Side-chain swaps in a minibinder against an Asp23/Gls24 family protein

The starting design was a 66-residue minibinder that laid two helices against its target, an Asp23/Gls24 family envelope stress response protein from Bacillota. The structures and binding effects described here, however plausible, were computed rather than measured.

Target sequence: MIKIKTSELGDIDIEKEVIETIAGLATIDCYGLVGMVPIDWQSGITSILGLESIRKGVLVRSSEEGLIIDVYVIVGYGIKISEVASNVIQKVAYVVQNNTGLKVAEVNVNVKGIKVVTGK

Starting design: SREAIIEAIAYLRRELRVYGRRMIRVLVAYYRNGGTEELKREYDYLEREIDRILELLDEKYDELNQ

Here is the predicted structure of the unmutated complex.
């Protein structure tokens, strides 16, 4: 659920949460990704769980050069990670900038695990 | 069969992309214009569908790993 401004700094929190969700949805749209996981996710506990888990797999920070976005992902077995990372970086930057008007300085892709998604 | 599971995953991921793109549009509208009852209802609907699809994907990935 999107929360409407509820605090003195609510605009920042609301914008951050929206950016996190947009970045997460752009990330899972990329080929080769199983999904996203929270930063504290550990292999073997649970798989990707709902939109809230997607949002918790994204960190957004600001800098003088623009937004810095870190995403935490599970990739498919047999996928070329460098190609997936490149695609995620381009897609997230484009989608966030195009939809929010905010400049994105950096997108970092953190691979937390690998799952089988093909018949290999 | 593994082929059937892989096909189900591909289908579910396609549905996830459709709902995800719709959700992004709802979020942008919410961010730029503030919330309305219609946008909130659409957000809640899309969240439920995305959650359902993610649960089904999780089940299919587990089936592949058995």
């Amino acid at each position: 659920m999107i929360k409407i401004k509820t605090s003195e700094l609510g605009d920042i929190d609301i914008e951050k949460e929206v950016i996190e969700t947009i970045a997460g949805l752009a990330t899972i749209d990329c080929y080769g990704l199983v999904g996203m996981v929270p930063i504290d996710w550990q292999s073997g506990i649970t798989s990707i769980l709902g939109l809230e888990s997607i949002r918790k797999g994204v960190l957004v920070r600001s800098s003088e050069e623009g937004l810095i976005i870190d995403v935490y992902v599970i990739v498919g077995y047999g996928i070329k990670i460098s190609e997936v990372a490149s695609n995620v970086i381009q897609k997230v930057a484009y989608v966030v900038q195009n939809n929010t008007g905010l400049k994105v300085a950096e997108v970092n892709v953190n691979v937390k695990g690998i799952k089988v998604v093909t018949g290999k | 069969s593994r082929e059937a599971i892989i096909e189900a995953i591909a289908y579910l991921r396609r549905e996830l992309r459709v709902y995800g793109r719709r959700m992004i549009r709802v979020l942008v509208a919410y961010y730029r214009n503030g919330g309305t009852e219609e946008l909130k209802r659409e957000y809640d609907y899309l969240e439920r569908e995305i959650d359902r699809i993610l649960e089904l994907l999780d089940e299919k990935y587990d089936e592949l790993n058995q």

Residues belong to the binder unless marked as the target's. On the first helix, R13 hydrogen-bonded to the backbone of target I28, C30, L33 and V34, and R17 formed a salt bridge with target D29. L16, M23, I24 and L27 covered a largely nonpolar helical face that included target I22, L25 and I28. The second helix ran past target G50 and L51 to target K115, V116 and V117. Each design was compared with the parent sequence, the best found up to that point.

Design 1 combined I6K, R17Y, Y43L and L54Y and scored far below the parent sequence. No reliable binding pose emerged. The swaps removed the charge that paired with target D29 and enlarged a side chain that had rested against target G50, but neither could be singled out as the cause.

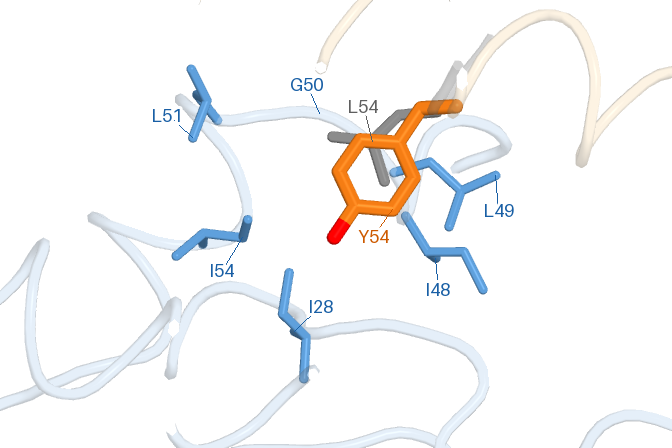
L54Y is shown near target I48, G50 and I54, with the old side chain gray, the new one orange and target residues blue. These views use one predicted model apiece and draw its polar contacts as dashes; a bond that most other predictions lack is treated as absent in the text.

Design 2, with L16I, R17M and M23G, was predicted to impair binding. M17 still touched target D29 but could not form the salt bridge, I16 only grazed target I28, and G23 had no side chain to cover target L25. Thinner contact along this target helix probably accounted for the decline.

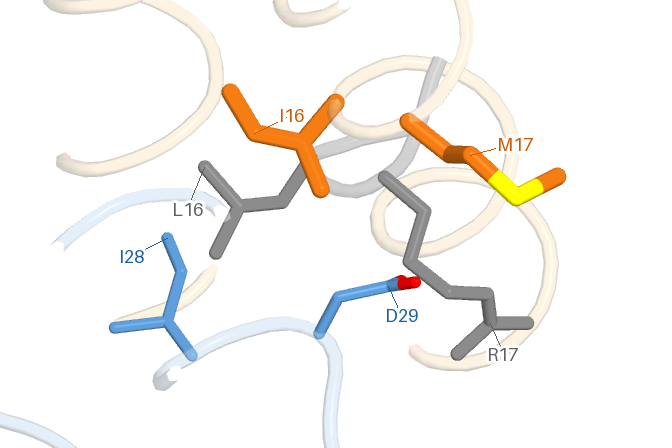
R17M and L16I are shown beside target I28 and D29.

In design 3, M23L, Y30R, R32K and L64F left predicted binding about the same. L23 added contact with target L51 and F64 with target V116, while R30 lost target I2 and I4, and K32 lost the hydrogen bond to target N99. Gains and losses may have cancelled.

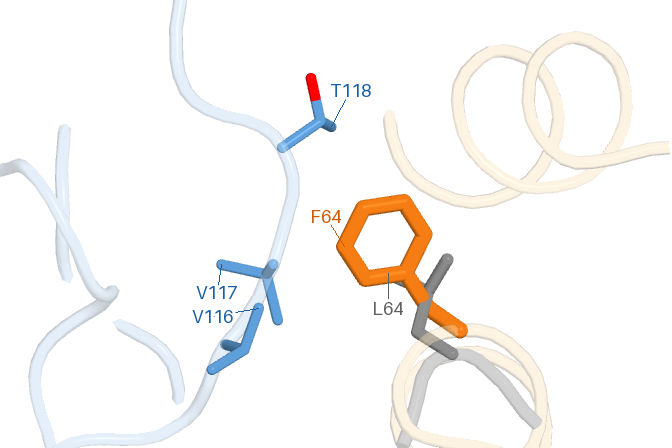
L64F is shown with target V116, V117 and T118.

Design 4 carried R2K, A10E and Y31F and scored about level with the parent sequence. K2 gave up a hydrogen bond to the backbone of target T118, and E10 made no lasting contact. F31 stayed against target E15 while exchanging target V18 for target T100 and L102.

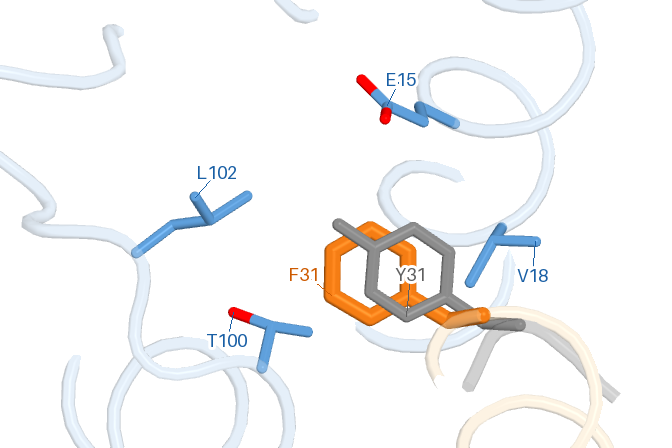
Y31F is shown among target E15, V18, T100 and L102.

The swaps of design 5, D44E, I50F and N65L, were disfavored by the calculation. F50 made new contacts with target L25, I28 and I54, but L65 nearly lost target V116, and R2 and Y31 lost target T118 and E15, respectively. Position 44 remained out of contact. The added nonpolar packing apparently did not offset these losses.

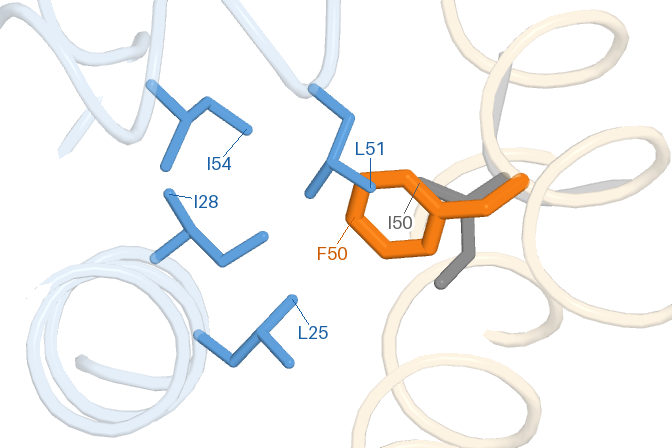
I50F is shown with target L25, I28, L51 and I54.

Design 6 introduced R17H and N65Q and was expected to enhance affinity. H17 replaced the salt bridge to target D29 with a hydrogen bond. Q65, one methylene longer than asparagine, reached target K115 as well as V116. Either swap could have outweighed the loss of the hydrogen bond from R32 to target N99, and both entered the parent sequence.

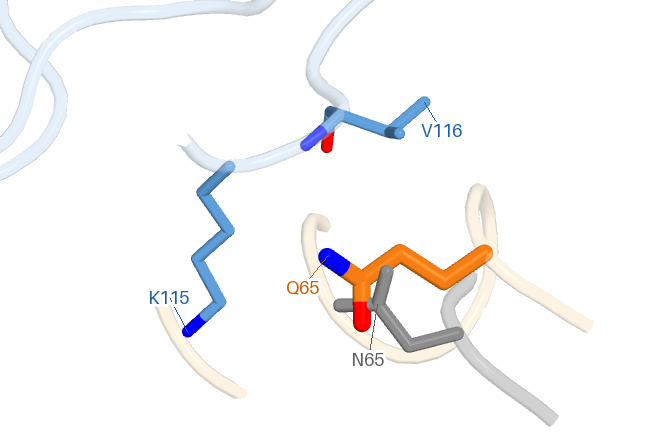
N65Q is shown beside target K115 and V116.

Design 7, comprising L16Y, M23L, V28I and Y61F, was neither favored nor disfavored. Y16 extended its packing to target L25 and D29 and hydrogen-bonded to the target backbone. However, I28 sat more loosely on target N99 than valine had, and F61 traded target V117 for L49 while keeping target V34.

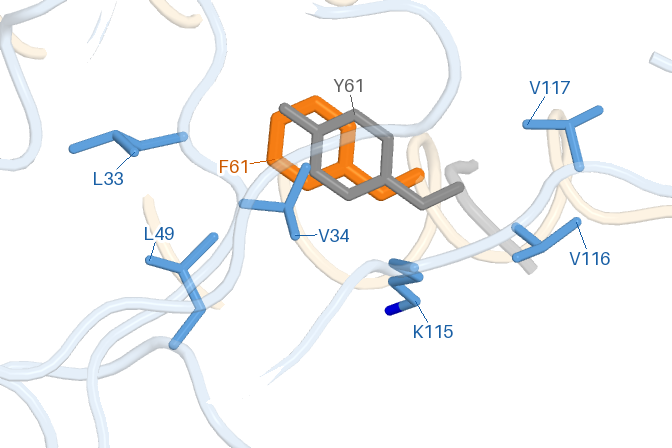
Y61F is shown with target V34, L49 and V117.

With A4G, E37R, D58H and Q65N, design 8 scored close to the parent sequence. H58 rested on target L49 instead of pairing with target K115, and N65 also lost that lysine. Positions 4 and 37 lay outside the interface. These contacts with target K115 thus appeared replaceable.

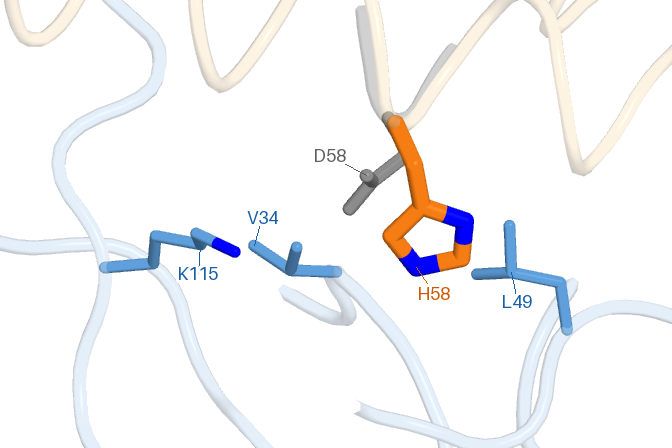
D58H is shown with target V34, L49 and K115.

Design 9 contained G20S, V28S, Y61L and L64Q and was expected to reduce affinity. S20 settled against target L25 and S28 added a hydrogen bond to target N99, but L61 lost target V117 and Q64 only brushed it. Uncovering this nonpolar residue was a plausible cost.

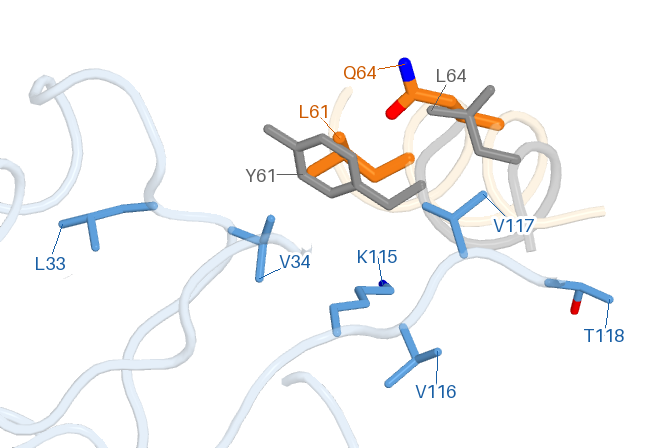
Y61L and L64Q are shown near target V34, V116 and V117.

For design 10, I6Y, R13V, L16W and V28L were predicted to impair binding severely. The binder could not be placed with confidence. Valine could not supply the hydrogen bonds that R13 had donated to the target backbone, and tryptophan may have crowded target I28, although both explanations remained inferences.

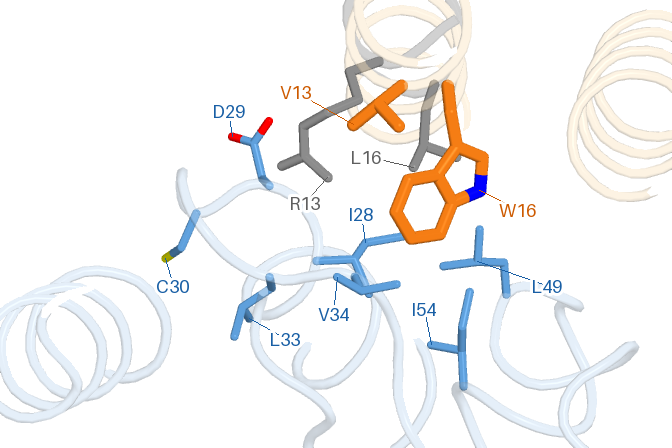
L16W and R13V are shown with target I28, D29, C30 and L33.

Design 11 brought together I6L, R21E and Y30M and scored above the parent sequence. None of these positions held a steady target contact just before or after the swaps, and the only gain was between D51 and target G50. The contacts therefore did little to explain the result. All three swaps were carried forward.

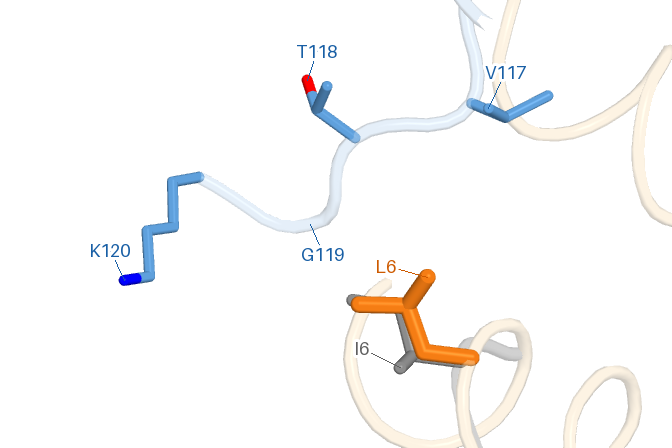
I6L is shown with target V117, T118, G119 and K120.

In design 12, R13M, G20V, Y31K and Y43D were strongly disfavored by the calculation. M13 lay against target Y31 but made none of the former hydrogen bonds to the backbone of target D29, C30 and L33, probably the main loss. V20 gained packing on target L25 and D29, K31 shifted from target E15 to V18, and position 43 lost its marginal contacts.

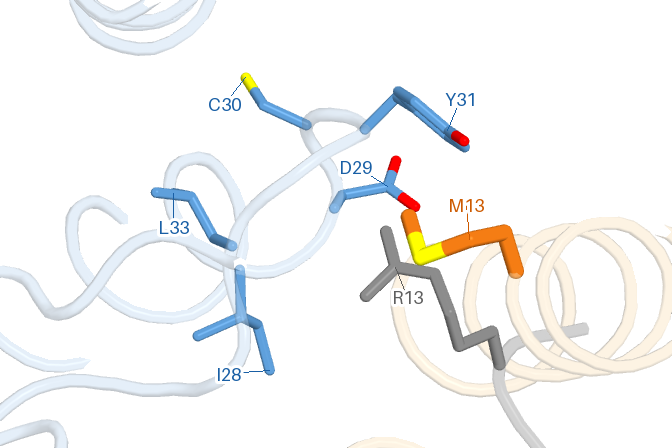
R13M is shown with target I28, D29, C30, Y31 and L33.

Design 13, with Y31A, D44R, E47K and E55M, was predicted to improve binding. A31 left target E15, K47 loosened its contact with target L51, M55 left target L49, and R44 had no steady partner. Since packing was lost rather than gained, the contacts offered no clear explanation. These four swaps joined the parent sequence.

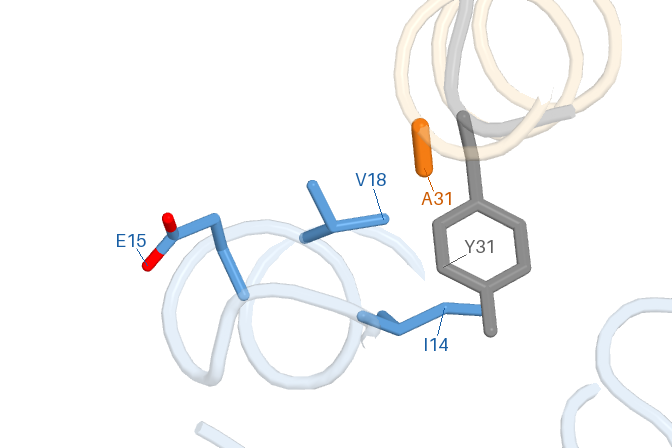
Y31A is shown beside target I14, E15 and V18.

Design 14 paired L54R with L64F, and its expected affinity was essentially unchanged. R54 lost target I48 but hydrogen-bonded to the backbone of target V34, while F64 spread across target V116, V117 and T118. Hydrogen bonds to target T118 and D29 and the D58 salt bridge to target K115 disappeared, perhaps offsetting those gains.

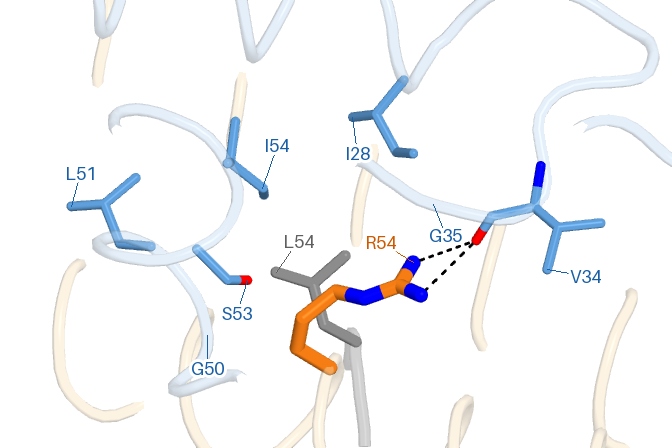
L54R is shown with target V34, G50 and I54.

Design 15 carried R13M, L16I, I50K and Q65M and scored far below the parent sequence. It yielded no dependable pose. The methionines removed side chains that had hydrogen-bonded to the target backbone at two separate sites, and K50 placed a charge where isoleucine had met target L51. Any of these could have contributed.

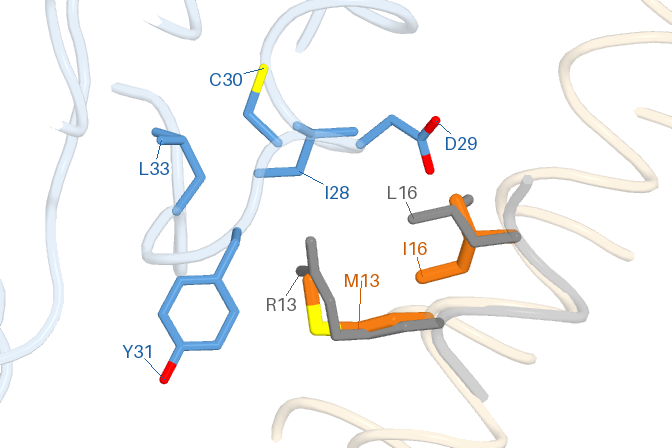
R13M and L16I, laid onto the pose of the parent sequence, are shown with target I28, D29, C30 and L33.

The swaps in design 16, R13Q, V28L, D51S and Q65E, were expected to reduce affinity sharply. Q13, polar but shorter than arginine and uncharged, scarcely reached target D29 and lost the hydrogen bonds to the target backbone. E65 lost target V116, and I24 lost target L25. S51 kept the bond to target L51, but new contacts from L28 to target I22 and from K47 to target E52 apparently could not compensate.

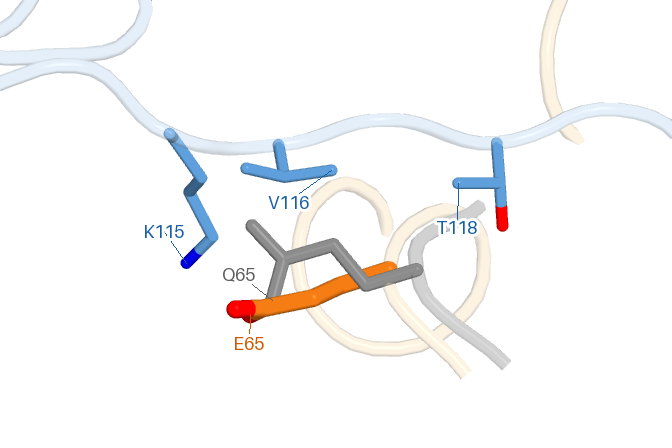
Q65E is shown with target K115, V116 and T118.

Design 13 was the best overall and scored far above the starting design, with a confidently predicted interface. It carried I6L, R17H, R21E, Y30M, Y31A, D44R, E47K, E55M and N65Q.

Final design: SREAILEAIAYLRRELHVYGERMIRVLVAMARNGGTEELKREYRYLKREIDRILMLLDEKYDELQQ

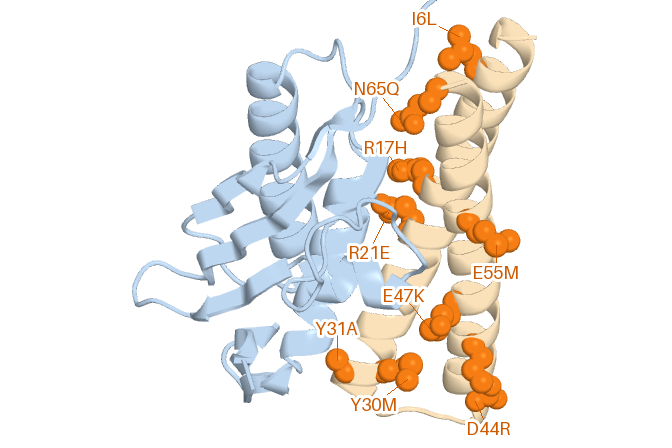
The final complex is shown with the target pale blue, the binder pale orange and side chains that differ from the start as orange spheres.

The predictions most consistently favored arginine at position 13, whose long side chain and guanidinium group suited the backbone carbonyls of target I28, D29, C30 and L33. Every design with valine, methionine or glutamine there scored far lower, although each carried other swaps. H17 against target D29 and Q65 against target K115 and V116 were favored as a pair. D58 and D62 formed salt bridges with target K115, though D58 appeared replaceable.

Around these polar contacts, the predictions favored nonpolar side chains: M23, I24 and L27 on target T21, I22 and L25; V28 on target N99; I50 and L54 around target L51 and I54; an aromatic residue at 61 on target V34; and leucine or phenylalanine at 64 on target V117. Besides losing R13, the choices to avoid were glycine at 23, phenylalanine or lysine at 50, leucine at 61 with glutamine at 64, and a nonpolar or acidic residue at 65. Each was disfavored only in combination with other swaps, so its separate cost remained unknown.